Side-chain edits to a nanobody against KdpE

A leucine on one helix of the target offers a binder two things at once: a hydrophobic side chain to pack against and a backbone available for hydrogen bonding. The target is the two-component response regulator KdpE from Actinomycetes, possibly a single domain of it, and the binder is a nanobody. All structures and binding effects described here are computed, and none has been measured.

Target sequence: MDIATWWQLLSADSRDWLVEHNGEPLDPSVRDEILAVNGGETNPSWWVGDSTDGESELTDSAVDWIEEFANGEQ

Starting nanobody: QWQLVESGGGLVQAGGSLRLSCTASGFSGSINFFGWYRQTAGNEREWVAFINSDGVTVYADSVKGRFTISRDNAKNTVYLQMNSLKPEDTAVYYCAAMILHRYPTVHWGQGTPVTVSS

Predicted structure:
Amino acid sequence: MDIATWWQLLSADSRDWLVEHNGEPLDPSVRDEILAVNGGETNPSWWVGDSTDGESELTDSAVDWIEEFANGEQ
Amino acid sequence: QWQLVESGGGLVQAGGSLRLSCTASGFSGSINFFGWYRQTAGNEREWVAFINSDGVTVYADSVKGRFTISRDNAKNTVYLQMNSLKPEDTAVYYCAAMILHRYPTVHWGQGTPVTVSS
């Protein structure tokens, strides 16, 4: 599932957080919602997988998509 | 503890219709997200349709306009209405549910086979 598709499934609060904090490490509740709307599956096009440090992040491409969405350029 | 119970699969002619159902048996809480997935032999499980708690729906391009996902929150049940079925829709269909209140684990049904003959 691509970001443009699962973005529609997110709560307004999670979408607002992502726009405001775009490029920051994911808040745990936002991370959990992203995983939930994707059925626990991730895609390297938008997801940086878990590392030994346990942080979860979106890819640069996903961050760019969110910025374009927030600017209304879609 | 609780489980997803799927029904409605079977054999159908191309152009026909089926309605799949999936109920969260033994669960008393709210389910945040339901999804339908399908899998053919030798392939990864692919998403088909998903519905959130607000009733927002998304569909894979291959089924858009032919399939409709819906939910009945009072029954903790999700449905997949499959119309205009094609042989390429032949797969095992899995119901999935996610509860944000716990670890973000996906609960899977057992799968229900759908065969669409030409």
């Amino acid at each position: 599932m691509d970001i443009a598709t699962w973005w529609q499934l997110l709560s307004a609060d999670s979408r607002d957080w992502l726009v405001e904090h775009n490029g920051e490490p994911l808040d745990p509740s936002v991370r959990d919602e992203i995983l939930a709307v994707n059925g626990g599956e991730t895609n390297p096009s938008w997801w940086v997988g878990d590392s030994t440090d346990g942080e979860s992040e979106l890819t640069d491409s996903a961050v760019d998509w969110i910025e374009e969405f927030a600017n209304g350029e879609q | 503890q609780w489980q997803l119970v799927e029904s409605g699969g079977g054999l159908v002619q191309a152009g026909g219709s089926l309605r799949l159902s999936c109920t969260a048996s033994g669960f008393s809480g709210s389910i945040n997200f339901f999804g339908w997935y399908r899998q053919t032999a030798g392939n990864e499980r692919e998403w088909v349709a998903f519905i959130n708690s607000d009733g927002v729906t998304v569909y894979a391009d291959s089924v858009k306009g032919r399939f409709t996902i819906s939910r009945d929150n009072a029954k903790n049940t999700v449905y997949l209405q499959m119309n205009s079925l094609k042989p390429e829709d032949t797969a095992v269909y899995y119901c999935a549910a996610m509860i944000l209140h716990r670890y973000p684990t996906v609960h899977w049904g057992q799968g229900t086979p759908v065969t669409v003959s030409s």

Residues are numbered sequentially along each chain, not by an antibody scheme. In the starting model, that leucine, Leu9, meets the binder's CDR2 residues Phe50, Asn52 and Val58, while framework Trp47 lies against the target's Met1 and Thr5. Phe33 of CDR1 covers the target's helical Ala36 and Val37, and CDR3 runs alongside from Asp32 to the loop residue Gly39. Each candidate is made from the best design so far, the incumbent, and compared with it.

The candidate N52Y, in CDR2, ranks lower than the starting design. Asn52 rests against the target's Leu9 and hydrogen bonds to its backbone. With tyrosine the nanobody cannot be placed reliably, so it is only an inference that the ring is too bulky for this spot.

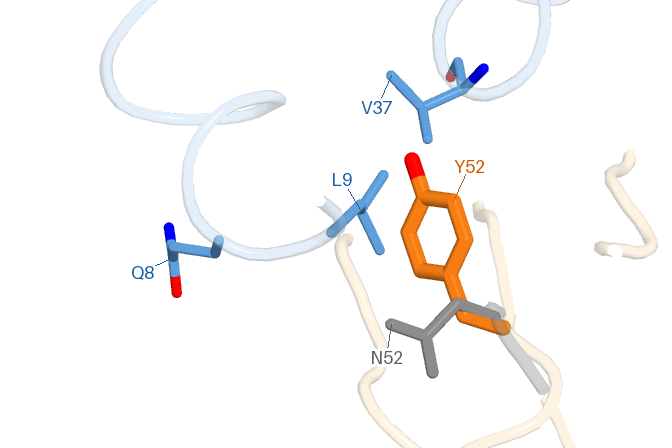
N52Y is laid onto the earlier pose, with the old side chain in gray, the new one in orange and the target's Gln8, Leu9 and Val37 in blue. Here and below, any dashes link polar atoms that lie close in one sampled model; the discussion ignores those that don't recur across predictions.

T57A, also in CDR2, outperforms the starting design in silico and becomes the incumbent. Neither threonine nor alanine keeps a steady contact with the target, so the contacts do not explain the gain.

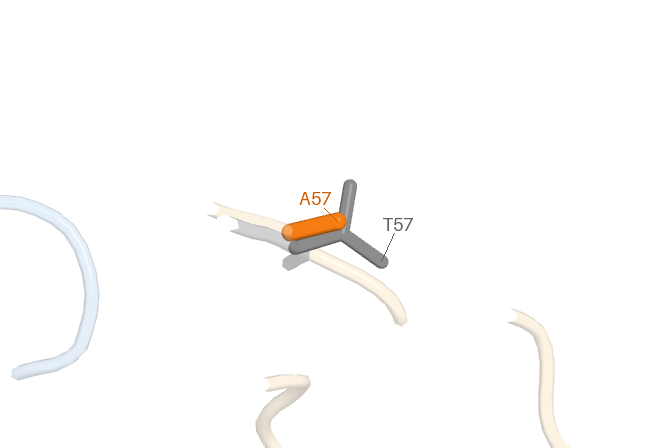
T57A is shown with no target residue close enough to draw.

In CDR3, Y103G is predicted to boost binding greatly and is carried forward. Tyrosine only grazes the target's Asp32, as does glycine. Removing the ring may let the loop settle more comfortably, since glycine allows backbone shapes that other residues resist, but its own contacts offer no explanation.

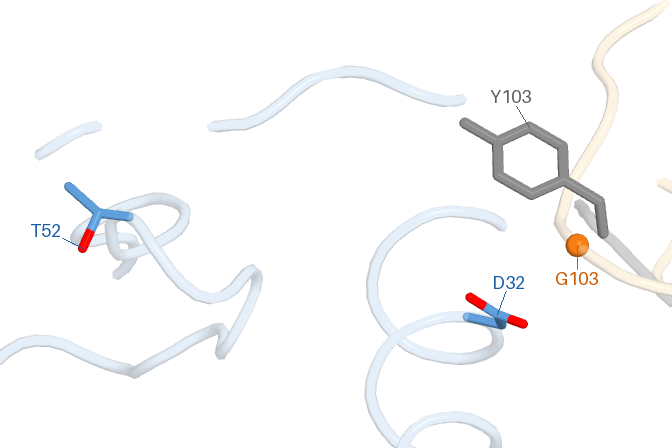
Y103G is shown with the target's Asp32 and Thr52.

N52F gives a far poorer predicted binder than the incumbent. Phenylalanine has no polar group to replace the hydrogen bond from Asn52 to the backbone of the target's Leu9, and no dependable pose emerges. Both aromatic replacements fare badly, which suggests that a small polar side chain suits this position.

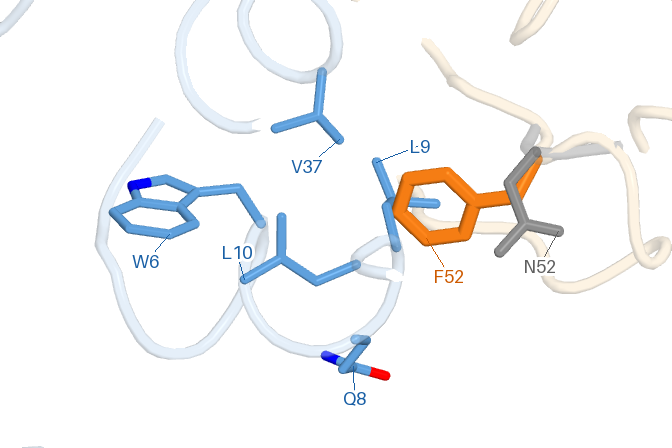
N52F is laid onto the earlier pose beside the target's Trp6, Gln8, Leu9, Leu10 and Val37.

The candidate F33Y/V56T/V58A ranks far lower. Binder Tyr33 keeps the contacts that phenylalanine makes in the incumbent, with the target's Leu9, Glu33, Ala36 and Val37, and adds hydrogen bonds to Glu33 and the Leu9 backbone. Thr56, like valine, stays at the fringe of the interface. Ala58 still reaches Leu9 but gives up valine's packing against the target's Thr5 and Gln8. No single edit can be blamed, but added hydrogen bonds clearly do not guarantee a better design.

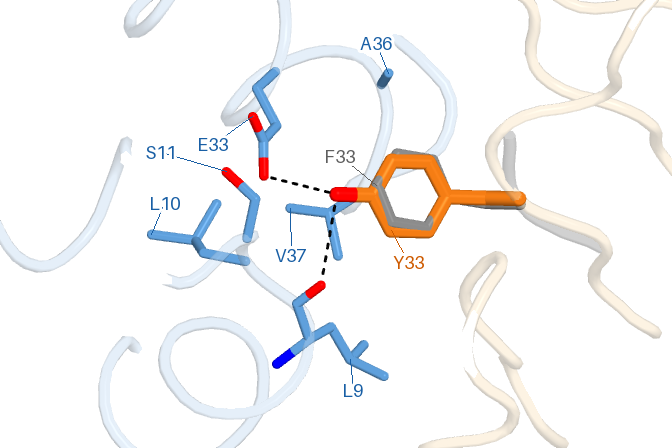
F33Y is shown with the target's Leu9, Leu10, Ser11, Glu33, Ala36 and Val37.

For P104N, in CDR3, the predicted effect is strongly negative. Proline lies across Asp32, Leu35 and Ala36 of the target helix, whereas asparagine retains only Asp32. A polar amide is probably a poor partner for the nonpolar leucine and alanine, and a new contact between binder Val56 and target Gln8 does not make up the difference.

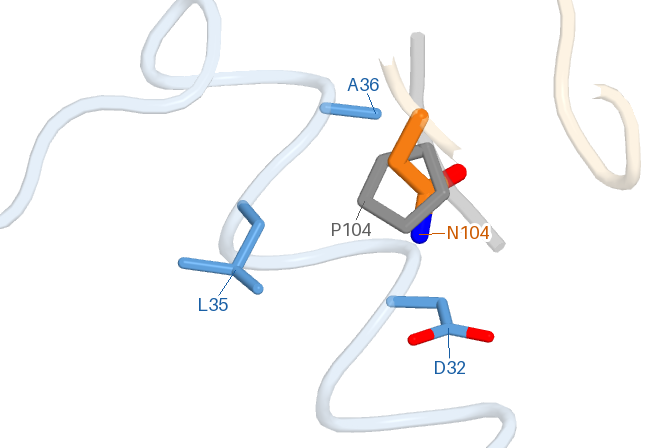
P104N is shown with the target's Asp32, Leu35 and Ala36.

V106Q, further along CDR3, underperforms in silico by a wide margin. Both side chains touch the target's Gly39, but binder Pro104 loses its contact with target Ala36. Glutamine may disturb how the loop sits, although this modest change in contacts hardly accounts for so large a drop.

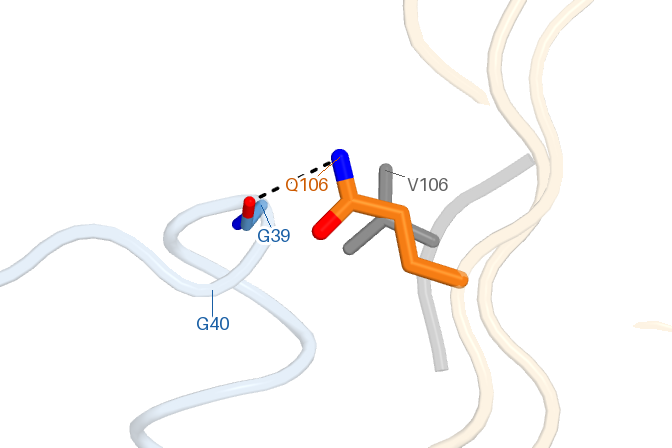
V106Q is shown with the target's Gly39 and Gly40.

Together, F33Y/V58A/M98I are predicted to diminish binding sharply. Binder Tyr33 holds the target's Ala36 and Val37 but not Leu9 or Glu33, and Ala58 again falls short of Thr5 and Gln8. In CDR3, Met98 spans the target's Ala36 and Gly39, while isoleucine reaches only Ala36. Binder Phe50 also parts from target Met1. Packing thins across the site, and the cost cannot be divided among the edits.

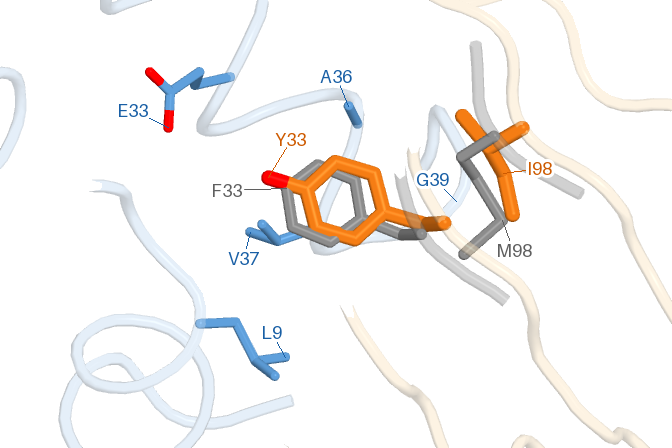
F33Y and M98I are shown with the target's Leu9, Glu33, Ala36, Val37 and Gly39.

With F33H alone, the design ranks far below the incumbent. The binder's phenylalanine bridges Leu9 on one target helix and Glu33, Ala36 and Val37 on another, while histidine keeps only Val37. The smaller, more polar ring seems unable to cover this largely hydrophobic patch.

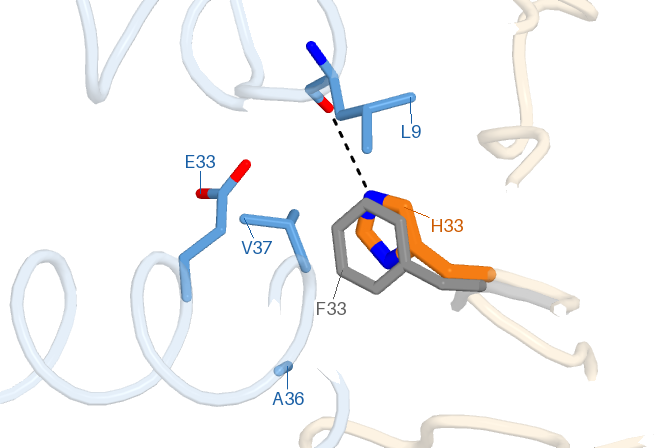
F33H is shown with the target's Leu9, Glu33, Ala36 and Val37.

M98N makes a much poorer predicted binder. Asparagine stays against the target's Ala36 but loses Gly39. Although binder Val106 gains Ala36, the binder's Phe33, Phe50 and Leu100 separate from the target's Leu9, Asn38 and Asp32, respectively. The long, flexible, nonpolar methionine appears to support packing well beyond its own contacts.

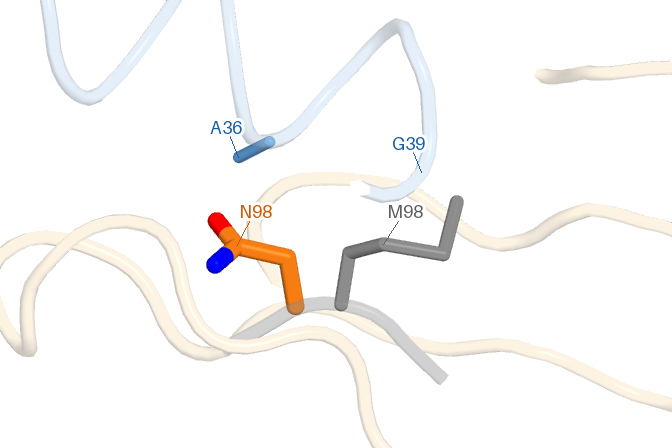
M98N is shown with the target's Ala36 and Gly39.

The predicted effect of V58I is large and negative. Valine fits against the target's Thr5, Gln8 and Leu9, and with isoleucine the binding arrangement becomes uncertain. Isoleucine is just one carbon larger, so the result may reflect a snug fit against the helix, though there are no reliable new contacts to confirm it.

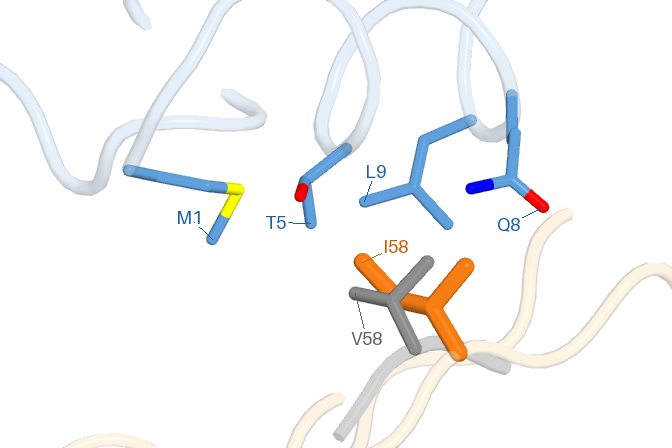
V58I is shown with the target's Met1, Thr5, Gln8 and Leu9.

P104V ranks higher and joins T57A and Y103G in the incumbent. Valine lets go of the target's Asp32 but keeps Leu35 and Ala36, and binder Phe50 gains a contact with target Gly39. Asparagine at this position did the opposite, keeping only the aspartate. The comparison suggests that the nonpolar part of the helix is the part worth covering.

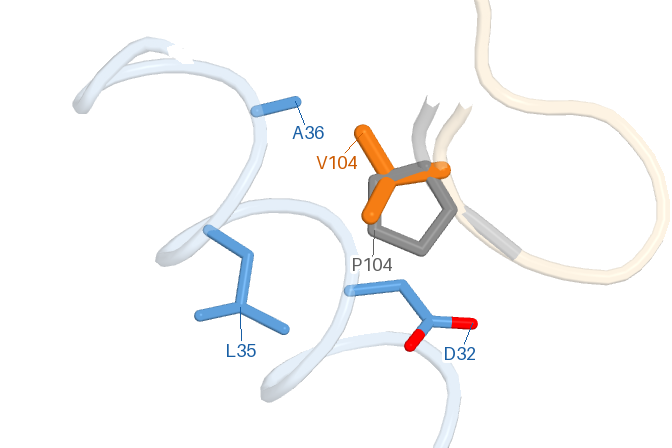
P104V is shown with the target's Asp32, Leu35 and Ala36.

The candidate F50V/V56N/V106T outperforms the incumbent in silico, and all three edits are carried forward. Binder Val50 keeps the target's Met1 and Leu9 while giving up Val37, Asn38 and Gly39. Asn56 merely brushes Leu9, and binder Asn52 regains its packing there. Thr106, similar in shape to valine, stays against the target's Gly39 and adds a hydrogen bond to its backbone. This comparison alone cannot say which edit is responsible.

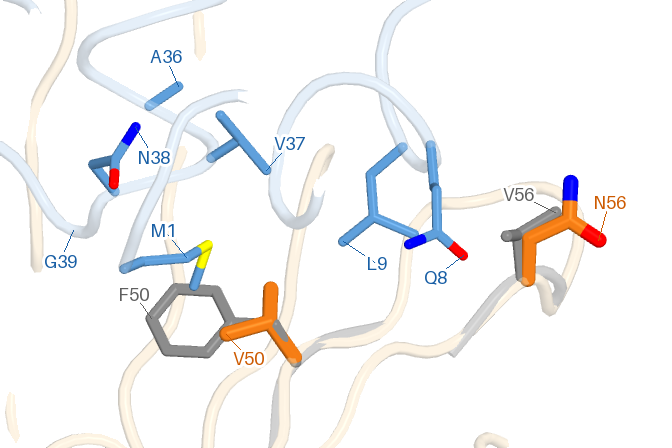
F50V and V56N are shown with the target's Met1, Gln8, Leu9 and Ala36 through Gly39.

V50F, which restores the earlier residue, is predicted to diminish binding greatly. Phenylalanine keeps the target's Met1 and reaches Val37, Asn38 and Gly39 again, but it loses Leu9, and binder Thr106 no longer packs against Gly39. This isolates position 50 and shows that valine is favored in the present background, even though it touches less of the target. The ring may compete with Thr106 for room beside the target loop.

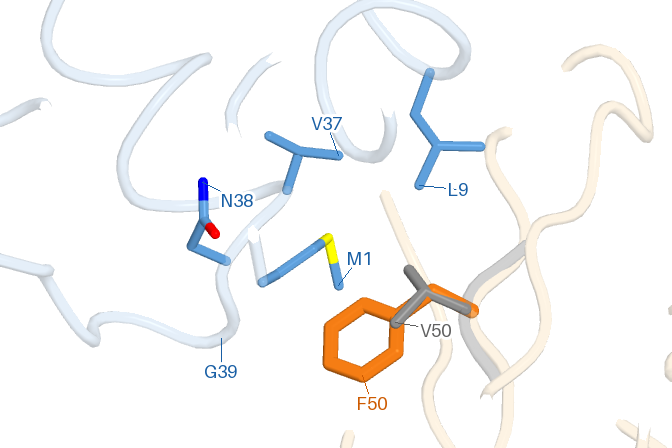
V50F is shown with the target's Met1, Leu9, Val37, Asn38 and Gly39.

T106Y ranks about level with the incumbent, so threonine stays. Tyrosine trades the backbone hydrogen bond for broader packing over the target's Gly39 and Gly40. Meanwhile, binder Val104 shifts from target Leu35 to Asp32, and Val50 loses target Met1. These changes seem to cancel out. The hydrogen bond is therefore dispensable, and size alone cannot explain the result with glutamine.

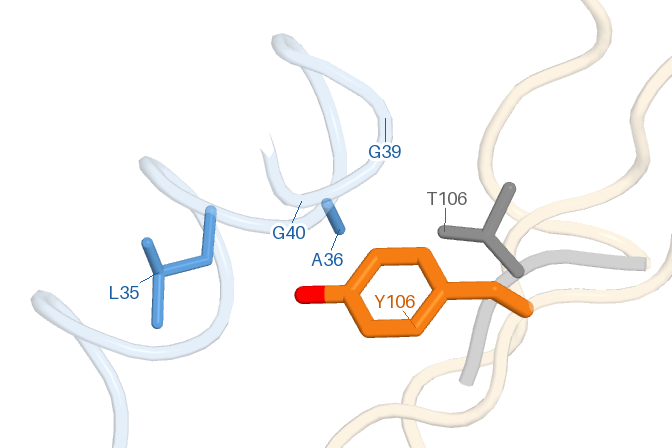
T106Y is shown with the target's Leu35, Ala36, Gly39 and Gly40.

M98Y underperforms heavily in silico. Tyrosine touches the target's Ala36 and Gly39 just as methionine does, but its neighbors change: binder Thr106 loses both its hydrogen bond and its packing at Gly39, and Val104 moves from target Leu35 to Asp32. The rigid ring probably keeps its own contacts at the expense of the rest of CDR3.

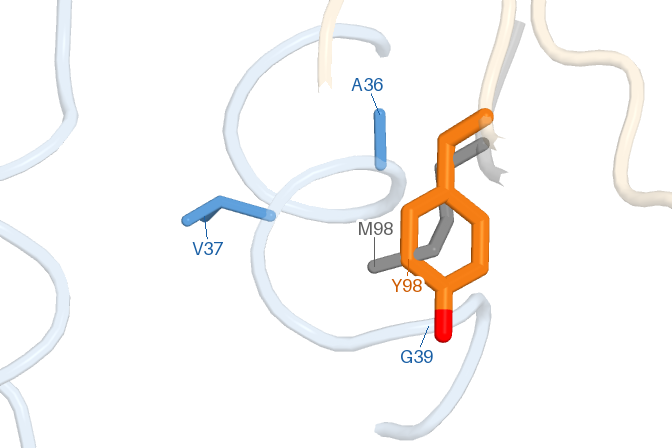
M98Y is shown with the target's Ala36, Val37 and Gly39.

V58H is a far poorer predicted binder. Valine's contacts with the target's Thr5, Gln8 and Leu9 disappear, and the nanobody adopts a different pose in which histidine touches and hydrogen bonds to the target's Ser29. As with isoleucine, a larger side chain seems hard to accommodate in the original arrangement.

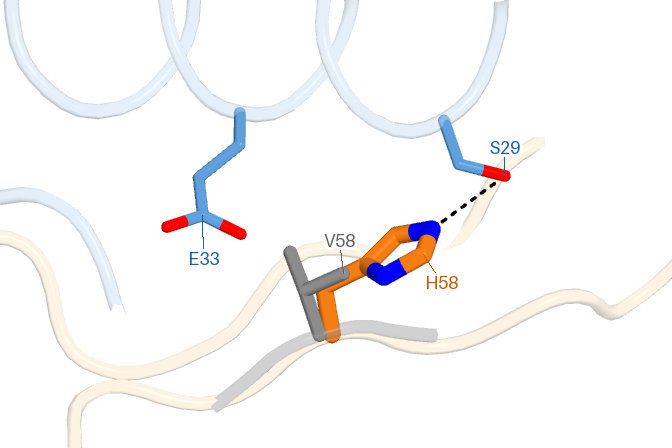
V58H is shown with the old binder laid onto the new pose, near the target's Ser29 and Glu33.

The best design overall carries F50V/V56N/T57A/Y103G/P104V/V106T. It ranks far higher than the starting nanobody, and its interface is predicted with confidence.

Final nanobody: QWQLVESGGGLVQAGGSLRLSCTASGFSGSINFFGWYRQTAGNEREWVAVINSDGNAVYADSVKGRFTISRDNAKNTVYLQMNSLKPEDTAVYYCAAMILHRGVTTHWGQGTPVTVSS

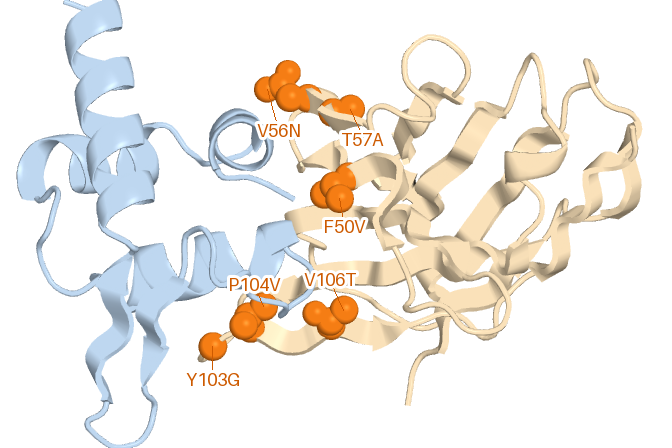
The whole final complex is shown with the target in pale blue, the binder in pale orange and the side chains that differ from the start as orange spheres.

Against this target, the predictions favor a binder that covers the nonpolar surface of Leu9, Leu35, Ala36 and Val37 with closely fitted side chains. Around Leu9, they favor phenylalanine at binder position 33 to bridge the helices, asparagine at 52 to bond to the backbone, and compact valines at 58 and, in the final background, at 50. Binder Trp47 and Leu100 also line the interface, though neither is varied here.

In CDR3, the predictions favor flexible methionine at 98, glycine at 103 and a small hydrophobic residue, preferably valine, at 104. Either threonine or tyrosine at 106 serves against the target's Gly39 loop. Alanine at binder position 57 helps without a steady contact, while the contribution of Asn56 remains unresolved.

The predictions argue against aromatic rings at binder positions 52 and 98, phenylalanine at 50 alongside Thr106, histidine at 33, anything larger than valine at 58, and amide side chains at 98, 104 or 106. An extra hydrogen bond or a wider footprint is not enough by itself, and each edit is best judged together with what happens to the packing around it.